Interviewer: What surface of the target does this binder cover?

Designer: A patch where exposed strands meet several loops. It is mostly greasy in the middle, with polar and charged groups around it. The target is the primosome assembly protein PriA from Streptomyces, possibly one domain of it, and the binder is a 67-residue minibinder. Every structure and outcome we discuss is computed, not measured: likely, perhaps, but unverified.

Interviewer: Here are the sequences, each numbered from its first residue.
Target: MPYIAWHPRTRRPLVVLTRSGAGARVRLVHSDTPFEVPVPELQHYPWAADPHAPPGFVAVLLDTPHAVREGDWVVVVGCARRVRAQAACSAGSRVLELEGYGKWVLAAPRVAYRRPSAGGRAP
Starting binder: MSAHEKLYYRSMRILRSMLKKGYSLDFLRKLHKGLMFINRYMKLSKDTSIKVLIVIGAIEDVLEEYQ

The two are predicted to dock like this:
């Protein structure tokens, strides 16, 4: 299952697709074109290293559109924008209403920011 | 991969290819405006409007990459 890692050298989050030995096959959030990086270049994703994260929020990978929650923030047109509402649509994507933007379709994996919750999240 | 996810990535590939072929960022901004106009003023089906929004989003993401 894909997950997000931090890449300090480029100061960007990377979606880790697979790991094999000392190498990892990764991609940028907005690209389906994979490339290889050495595993030691990847770190656990720290919220403080992401310039788009609102204070007190942590980065999460929306690996499917169903993972989005109201109150998440998604970077669109240079700004993190709060998900005010969402609706399912065909093909399993989500139509989001983003504060300060309007309607936007979550169709592919994306980094979002989420306030850590005291309430439990079951695996 | 869903049809919407495939559309998003195909759009990203096409837009990046256009820039490598020498199209300007301003051309992409004009394309973006055209799609916004279509989505606002044409009577599109719900499904078509969603696809147009996906392509609009792809243009916005590419513009963010190439500032």
């Amino acid at each position: 299952m894909p997950y997000i890692a931090w890449h300090p050298r480029t100061r960007r989050p990377l979606v880790v697709l697979t790991r094999s030995g000392a190498g990892a096959r990764v991609r940028l959030v907005h690209s389906d074109t994979p490339f290889e990086v050495p595993v030691p270049e990847l770190q656990h994703y720290p919220w403080a290293a992401d310039p788009h994260a609102p204070p007190g929020f942590v980065a999460v990978l929306l690996d499917t559109p169903h993972a989005v929650r109201e109150g998440d923030w998604v970077v669109v047109v240079g700004c993190a924008r709060r998900v005010r509402a969402q609706a399912a649509c065909s093909a399993g994507s989500r139509v989001l209403e983003l504060e300060g933007y309007g309607k936007w379709v979550l169709a592919a994996p994306r980094v979002a920011y989420r306030r850590p919750s005291a309430g439990g999240r079951a695996p | 991969m869903s049809a919407h996810e495939k559309l998003y990535y195909r759009s990203m590939r096409i837009l990046r290819s256009m820039l490598k072929k020498g199209y300007s960022l301003d051309f992409l901004r004009k394309l973006h405006k055209g799609l916004m106009f279509i989505n606002r003023y044409m009577k599109l089906s719900k499904d078509t409007s969603i696809k147009v929004l996906i392509v609009i989003g792809a243009i916005e993401d590419v513009l963010e990459e190439y500032q």
Which parts of the binder touch the patch?

Designer: Mainly helices 1 and 3. Helix 1 runs by the target's loop residues His30, Ser31, Asp32 and Ala108. Helix 3 covers strand residues Val77, Cys89, Val95, Tyr101 and Val105. This starting design is our first reference.

Interviewer: Round one makes three helix 3 mutations: Ile50Asp, Leu53Asp and Glu64Arg. Is the variant worth pursuing for binding?

Designer: No, it is predicted to bind far worse, so the reference stays. In the reference, Ile50 packs against the target's Cys89, Val95 and Val105, Leu53 also covers Val105, and Glu64 hydrogen-bonds to the backbone of Gly78. The variant has no reliable modelled pose, so its new contacts can't be read. Acidic side chains probably suit that greasy strand surface badly, but the three mutations can't be separated.

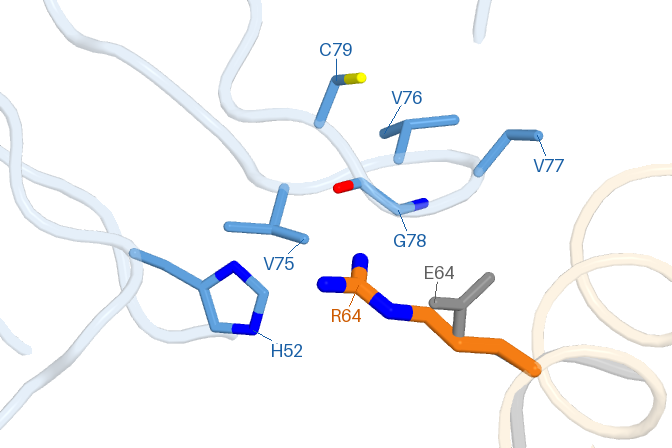
Glu64Arg laid onto the earlier design's pose, near target residues Val77 and Gly78, with the old side chain gray, the new one orange and the target's residues blue. Only one of the repeated predictions is pictured each time, with dashes for its possible hydrogen bonds; the discussion ignores those that don't recur across predictions.

Interviewer: Round two combines Arg13Glu on helix 1 with Glu60Lys and Glu64His on helix 3. Does it bind more tightly or more loosely than the reference?

Designer: Neither; the prediction is about equal, and the reference stays. Arg13 loses its salt bridge to the target's Asp32, and Glu13 finds no steady partner. Lys60 still lies on Val77 and Tyr101 but lacks Glu60's hydrogen bond to Tyr101. His64 swaps the bond to Gly78's backbone for packing on Val77 and Gly78. Elsewhere, the binder's His4 gains Ser90 and its Asp61 gains Trp104, which may offset the losses.

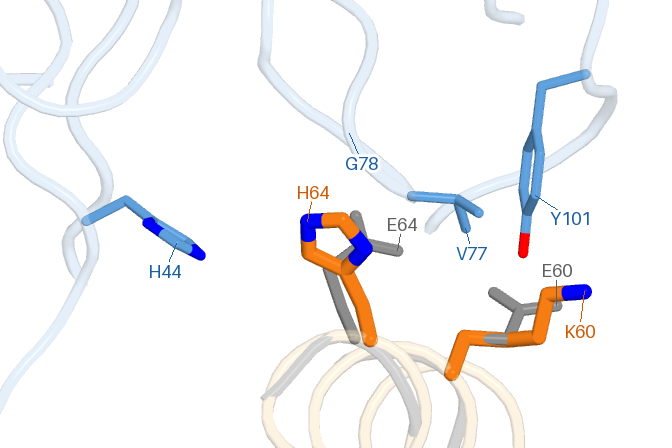
Glu60Lys and Glu64His, with the old binder laid onto the new pose, near target residues Val77, Gly78 and Tyr101.

Interviewer: Round three stays on helix 3: Ile50Gly, Glu60Asn and Asp61Arg. How is the favourability of binding affected?

Designer: It is predicted to go down sharply, and the reference stays. Ile50 fills the Cys89, Val95 and Val105 area, Glu60 packs on Val77 and bonds to Tyr101, and Asp61 touches His30 and forms a salt bridge with Arg110. No trustworthy pose shows what replaces them. Glycine has no side chain to cover the greasy patch, which is a plausible part of the loss, though not an isolated one.

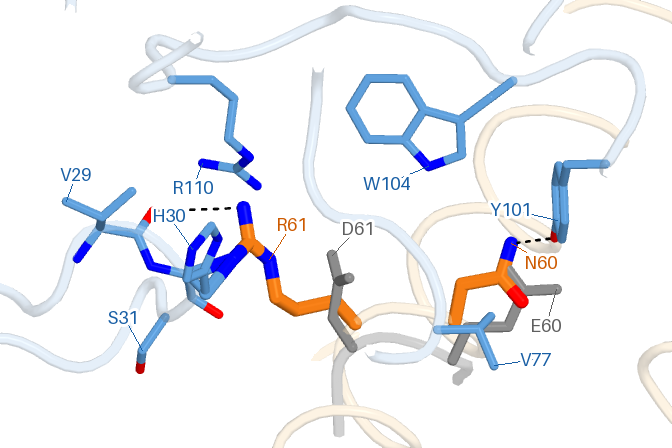
Glu60Asn and Asp61Arg near target residues His30, Val77, Tyr101 and Arg110.

Interviewer: Round four has two helix 1 mutations, His4Asn and Leu15Val. Stronger binder, weaker binder, or no change?

Designer: No change, by the prediction, so the reference stays. His4 hydrogen-bonds to Ser93 and to the backbone of Ser90, and packs on Ala91 and Ser93. Asn4 keeps both bonds and the Ala91 contact, and adds a bond to Ser90's side chain. Asparagine is also polar, which probably lets it stand in here. Residue 15 has no steady target contact either way. Ile50 loses its contact with Val95, without a visible overall cost.

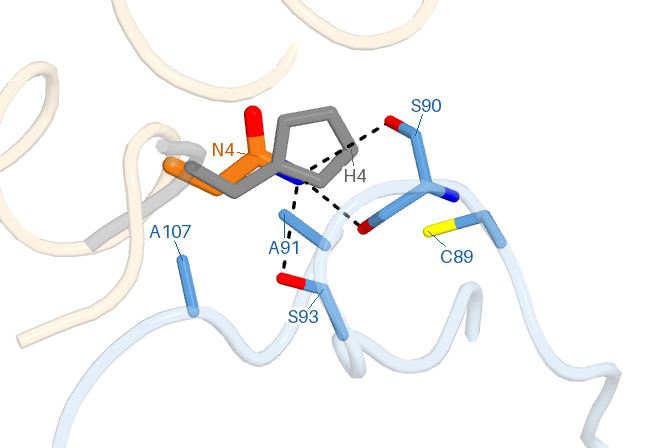
His4Asn near target residues Ser90, Ala91 and Ser93.

Interviewer: Round five pairs Glu5Phe on helix 1 with Asp61Thr on helix 3. How does it bind compared with the reference?

Designer: More tightly, according to the model, and it becomes the new reference. Phe5 trades Glu5's contact with Ala108 for Pro65 and Ala107. Thr61 keeps His30 but gives up the salt bridge to Arg110. Meanwhile the binder's Arg16 gains a salt bridge to Asp32, plus a hydrogen bond and packing on Thr33. Those gains may outweigh the lost contacts of Tyr9 with Ala108, Ile50 with Val105 and Ile54 with Ala107. Which mutation deserves the credit is unclear.

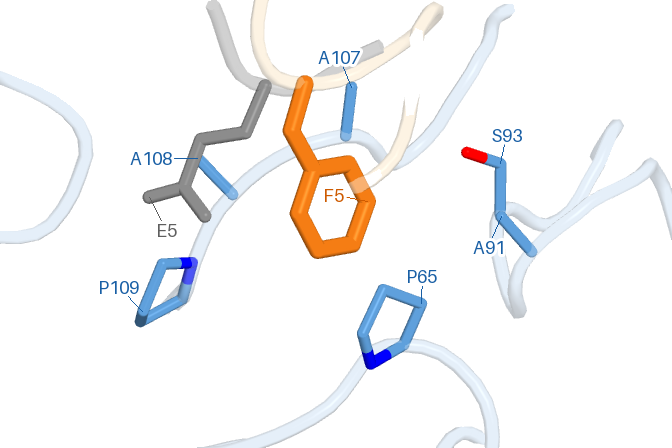
Glu5Phe near target residues Pro65, Ala107 and Ala108.

Interviewer: Round six puts phenylalanine at two places, Tyr8Phe on helix 1 and Leu53Phe on helix 3. Is this variant worth pursuing for binding?

Designer: No, the prediction is much weaker binding, and the round-five design remains the reference. There, Tyr8 hydrogen-bonds to the backbone of His30 and packs on Ala107 and Ala108, while Leu53 packs on Lys103 and Val105. The variant's pose is too uncertain to interpret. Phenylalanine lacks tyrosine's hydroxyl, so losing the His30 bond may contribute, but the larger ring at 53 could matter too.

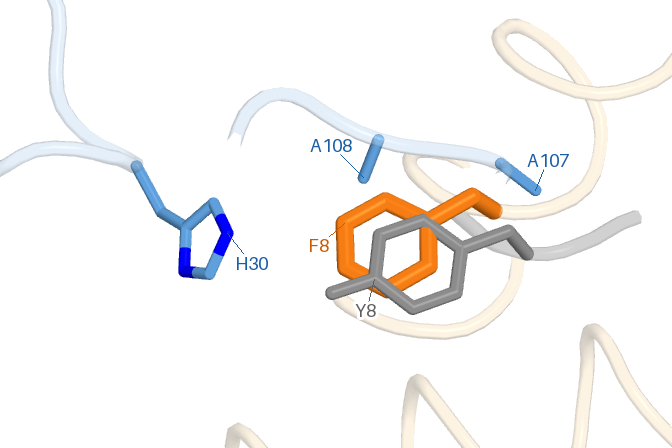
Tyr8Phe near target residues His30, Ala107 and Ala108.

Interviewer: Round seven trims three helix 3 side chains: Ile56Val, Glu60Asp and Glu64Asp. Tighter or looser than the reference?

Designer: Much looser, as predicted, so the reference stays. Residue 56 only grazes Tyr101 before and after. Glu60 packs on Val77 and bonds to Tyr101 and Trp104; Asp60 touches Val76 and Val77 but loses both bonds. Glu64 packs on Leu28, bonds to His30 and makes a bond from its own backbone to Arg12; Asp64 merely grazes Val75 and Gly78. Aspartate keeps the charge but is shorter, so it probably falls short. Tyr8 also loses its bond to His30's backbone, and Phe5 moves from Pro65 and Ala107 to Ala108 and Pro109.

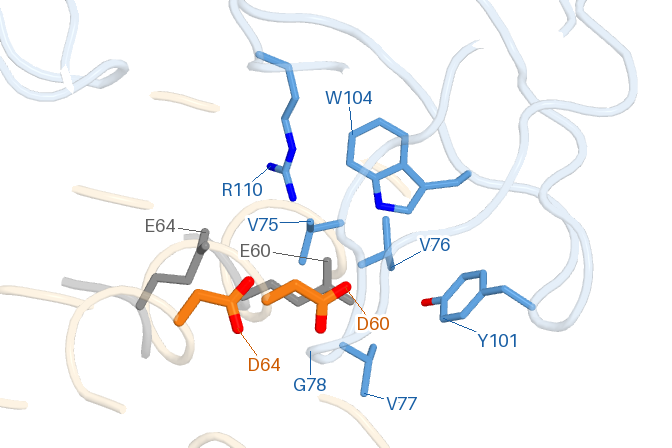
Glu60Asp and Glu64Asp near target residues Val76, Val77, Tyr101 and Trp104.

Interviewer: Round eight changes Phe5Ala on helix 1, Ser24Thr in a loop and Ile50Val on helix 3. What happens to the favourability of binding?

Designer: It is predicted to go up, and this design becomes the reference. The contacts don't explain why. Ala5 keeps only a light touch on Ala107 and leaves Pro65, residue 24 has no steady target contact before or after, and Val50 holds Cys89 but lets go of Val95. On paper the interface gives things up, so the gain can't be assigned to any one mutation.

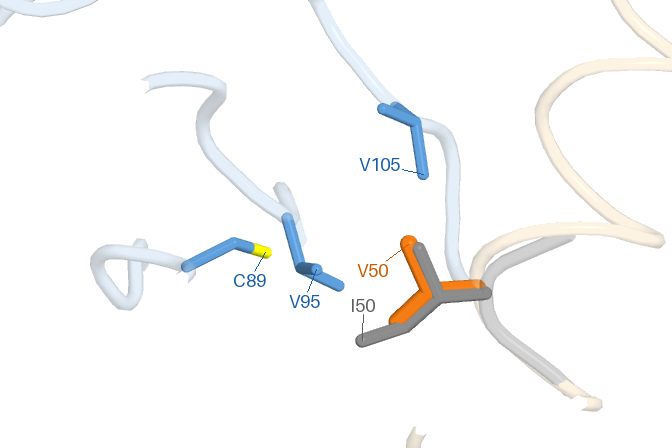
Ile50Val near target residues Cys89, Val95 and Val105.

Interviewer: Round nine brings in charge: Ala5Glu and Tyr8Arg on helix 1, Leu53Arg on helix 3. Which bin: stronger, weaker or unchanged?

Designer: Weaker, and by a large predicted margin; the reference stays. Glu5 packs on Ala108. Arg8 gains a salt bridge to Asp32 but loses Tyr8's packing on Ala108 and its bond to His30's backbone. Arg16 in turn loses its own salt bridge to Asp32, and Ser2 its bond to Ala91's backbone. Arg53 still covers Lys103 and Val105, but setting a positive charge by the target's lysine is probably unfavourable.

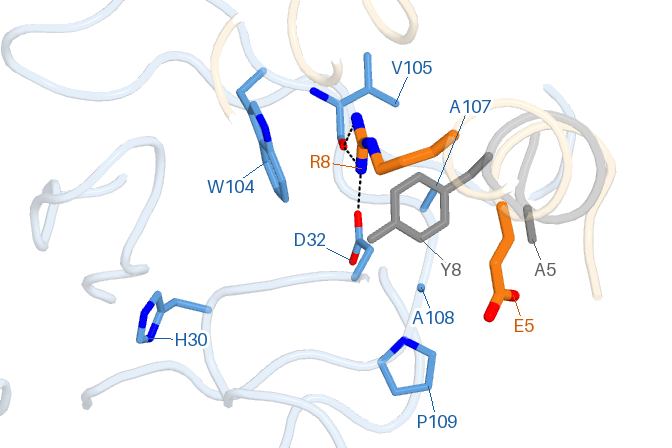
Tyr8Arg and Ala5Glu near target residues His30, Asp32, Ala107 and Ala108.

Interviewer: Round ten takes Tyr9Lys and Arg16Thr on helix 1 with Glu65Ser on helix 3. How does it compare with the reference?

Designer: It is expected to bind far more weakly, so the reference stays. All three original residues serve the same target loop. Tyr9 packs on Ser31 and Asp32; Arg16 bonds to Ser31 and Thr33, packs on Thr33 and pairs with Asp32; Glu65 packs on Leu28 and bonds to Ser31. The new pose isn't dependable enough to show replacements. Threonine has no charge to pair with Asp32, which may be one reason among several.

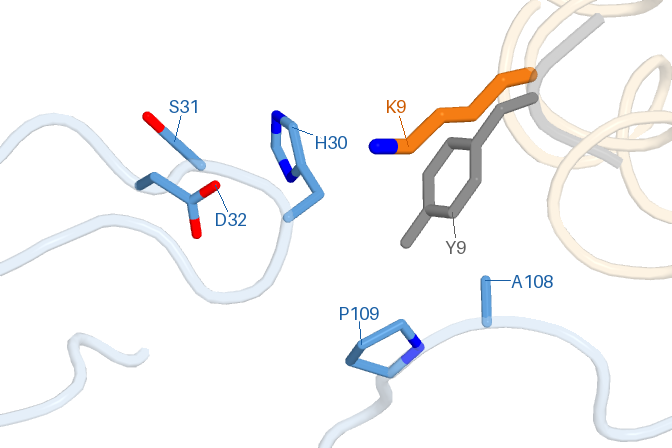
Tyr9Lys near target residues His30, Ser31 and Asp32.

Interviewer: Round eleven is Glu60Gln and Glu65Asp on helix 3, plus Gln67Arg in the tail. Worth pursuing for binding?

Designer: No, it is predicted to bind worse, though not drastically, and the reference stays. Gln60 keeps Val77 and the bond to Tyr101 but loses the one to Trp104. Asp65 loses both Leu28 and Ser31, probably because it is shorter than glutamate. Residue 67 goes from grazing Thr10 to no steady contact. Arg16's salt bridge to Asp32 and Ser2's bond to Ala91's backbone disappear as well, while His4 gains Ser90 but leaves Cys89.

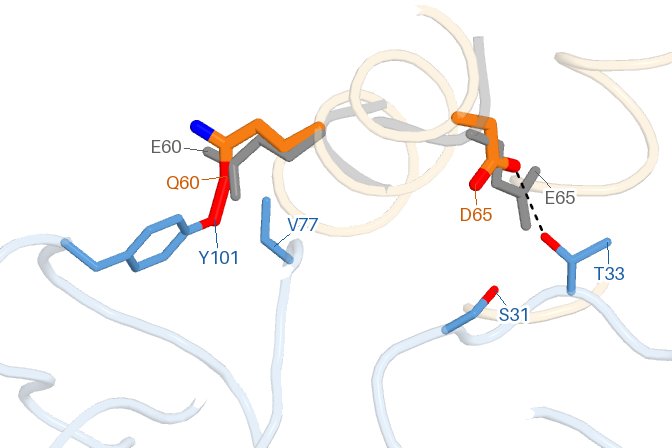
Glu60Gln and Glu65Asp, with the old binder laid onto the new pose, near target residues Ser31, Val77 and Tyr101.

Interviewer: Round twelve makes two conservative swaps, Lys20Arg on helix 1 and Val50Ile on helix 3. Tighter or looser?

Designer: Neither; the predicted binding is about the same, and the reference stays. Residue 20 has no steady target contact in either form. Ile50 keeps Cys89 and regains Val95. Both side chains are greasy and similar in size, so this spot seems to accept either.

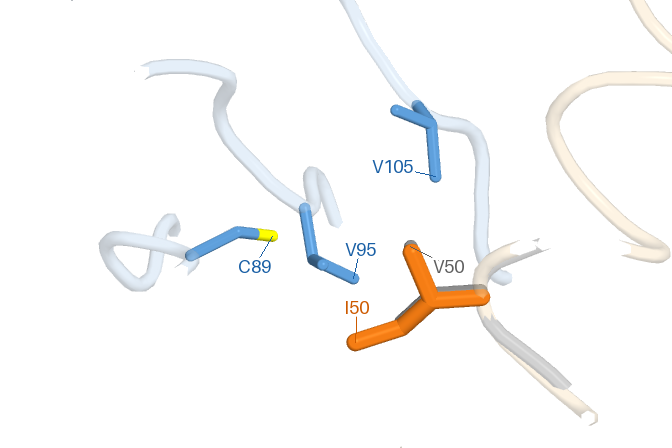
Val50Ile near target residues Cys89, Val95 and Val105.

Interviewer: Round thirteen joins His4Leu on helix 1 to Thr61Tyr on helix 3. How is the favourability of binding affected?

Designer: It is predicted to drop a long way, so the reference stays. His4 packs on Cys89, Ala91 and Ser93 and bonds to Ser93. Leu4 only skims Cys89, Ser90, Ser93 and Ala107, and its side chain can't hydrogen-bond, a likely handicap beside serines. Tyr61 actually adds Trp104 and Arg110 to the His30 contact, yet that doesn't rescue the design. Arg16 also loses its salt bridge to Asp32, and Ser2 its bond to Ala91's backbone.

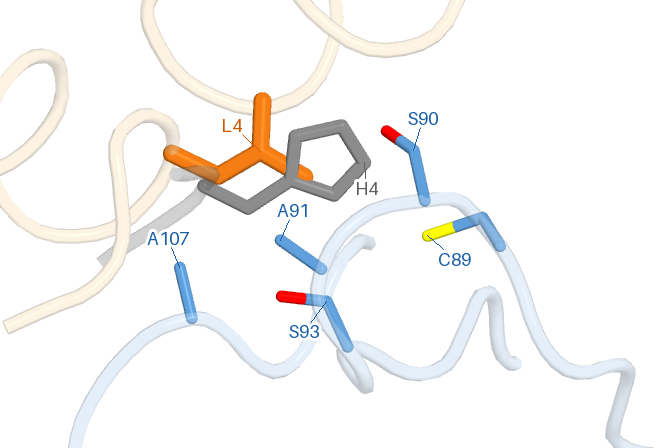
His4Leu near target residues Cys89, Ser90, Ala91 and Ser93.

Interviewer: Round fourteen has His32Tyr on helix 2 and Glu60Arg on helix 3. Stronger, weaker or no change?

Designer: Weaker, by a plain predicted margin, and the reference stays. Residue 32 goes from grazing Tyr101 to no steady contact. Arg60 packs on Val77 and Tyr101 but loses Glu60's bonds to Tyr101 and Trp104. Reversing the charge may therefore hurt, although Lys60 in round two came without an overall loss, in a different background. Tyr8's bond to His30's backbone goes too.

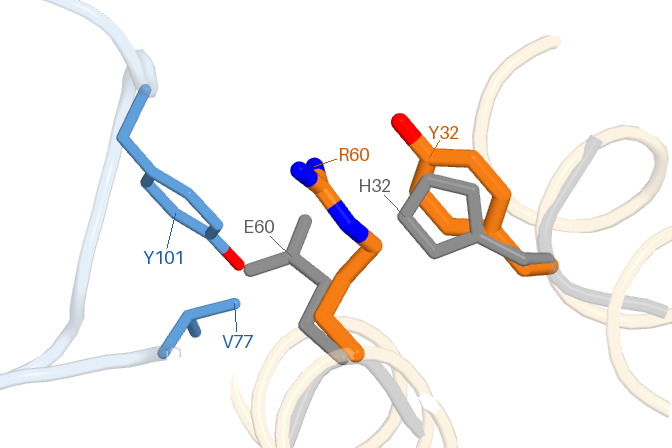
Glu60Arg and His32Tyr, with the old binder laid onto the new pose, near target residues Val77 and Tyr101.

Interviewer: Round fifteen replaces neighbouring tyrosines on helix 1: Tyr8His and Tyr9Gln. How does the variant bind compared with the reference?

Designer: Much more weakly, the model predicts, so the reference stays. His8 keeps Ala108 but loses the bond to His30's backbone. Gln9 only grazes His30, Ser31 and Asp32, where Tyr9 packs firmly on the last two; without an aromatic ring it probably covers less. The whole binder shifts, and Arg16 loses its links to Ser31 and Asp32.

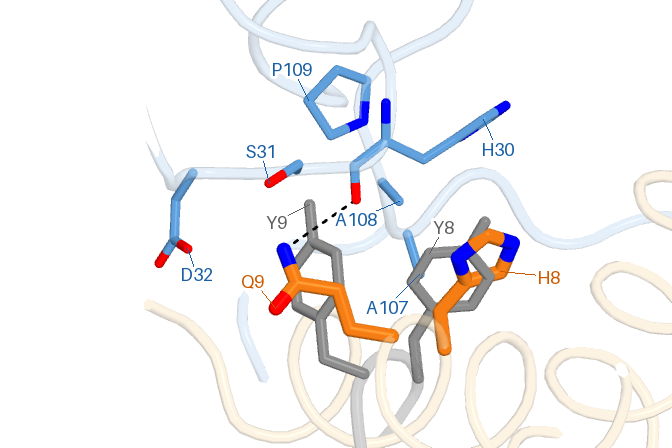
Tyr9Gln and Tyr8His near target residues His30, Ser31, Asp32 and Ala108.

Interviewer: Round sixteen is Leu53Gln and Glu65Lys, both on helix 3. Is it worth pursuing for binding?

Designer: No, binding is predicted to be far worse, and the reference stays. Gln53 holds Val105 but loses Lys103, and a polar side chain is probably a poorer match for that valine. Lys65 finds no steady partner in place of Leu28 and Ser31. The pose shifts again, and Tyr8's bond to His30's backbone and Ser2's to Ala91's are lost.

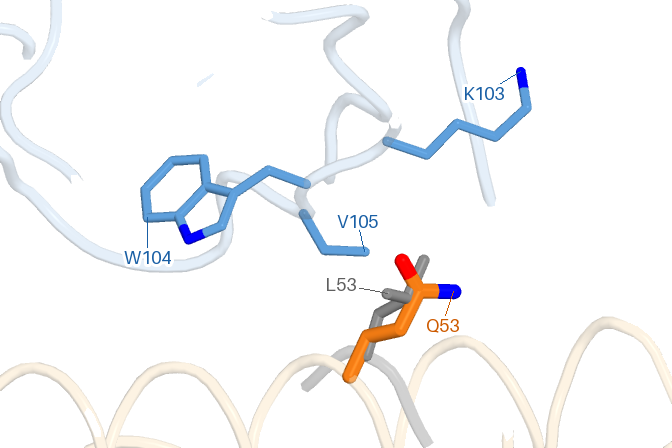
Leu53Gln near target residues Lys103, Trp104 and Val105.

Interviewer: Round seventeen combines Tyr9Val on helix 1 with Leu53Arg and Glu64Val on helix 3. Tighter or looser than the reference?

Designer: Far looser, by the prediction, and the reference stays. The mutations remove Tyr9 from Ser31 and Asp32, Leu53 from Lys103 and Val105, and Glu64 from Leu28 and His30. There is no settled pose to show what takes over. Valine's side chain can't hydrogen-bond to His30 as Glu64 does, which may be part of the loss.

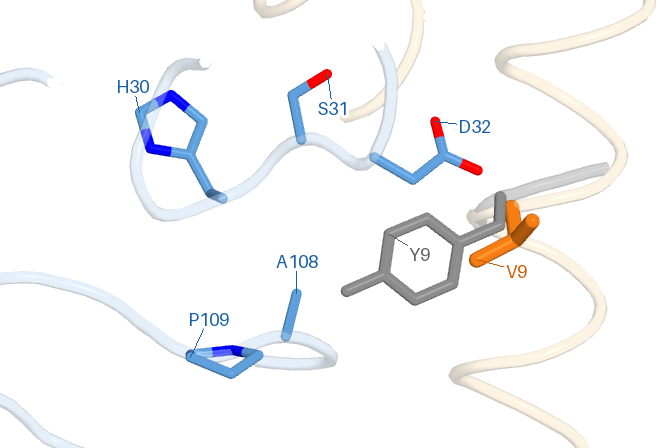
Tyr9Val laid onto the earlier design's pose, near target residues His30, Ser31 and Asp32.

Interviewer: That closes the rounds. Which design stands as the overall best?

Designer: The one from round eight, predicted to bind far better than the start. It differs by Glu5Ala, Ser24Thr, Ile50Val and Asp61Thr.
Final binder: MSAHAKLYYRSMRILRSMLKKGYTLDFLRKLHKGLMFINRYMKLSKDTSVKVLIVIGAIETVLEEYQ

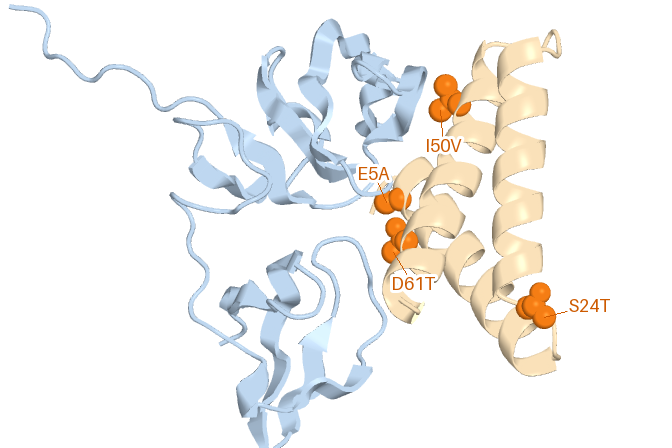
The whole final complex, target pale blue and binder pale orange, with the side chains that differ from the start as orange spheres.

Interviewer: What does this target want from a binder?

Designer: The predictions favor a greasy centre with a precise polar rim. Facing Cys89 and Val105, they favor isoleucine or valine at 50 and leucine at 53; every replacement tried at 53 came in a much weaker design. Facing the His30 to Thr33 loop, they favor tyrosine at 8 and 9, and arginine at 16 to pair with Asp32.

Interviewer: And the rim of helix 3?

Designer: Glutamate at 60, 64 and 65, long enough to reach Tyr101, Trp104, His30 and Ser31. Shortening to aspartate appeared only in weaker designs. Positions 60 and 64 are less strict, since lysine and histidine there were tolerated together in round two. At position 4, a side chain that can hydrogen-bond to the serines looks best: histidine or asparagine, not leucine. Position 5 can be small, and 61 doesn't need its original acid.

Interviewer: What should a designer avoid?

Designer: Charge or a missing side chain at the greasy centre, and losing the tyrosines or the Asp32 partner. Extra contacts alone are no guarantee, as Tyr61 shows. The doubt remains that mutations always came in groups, so these are patterns across rounds, not proven effects of single residues.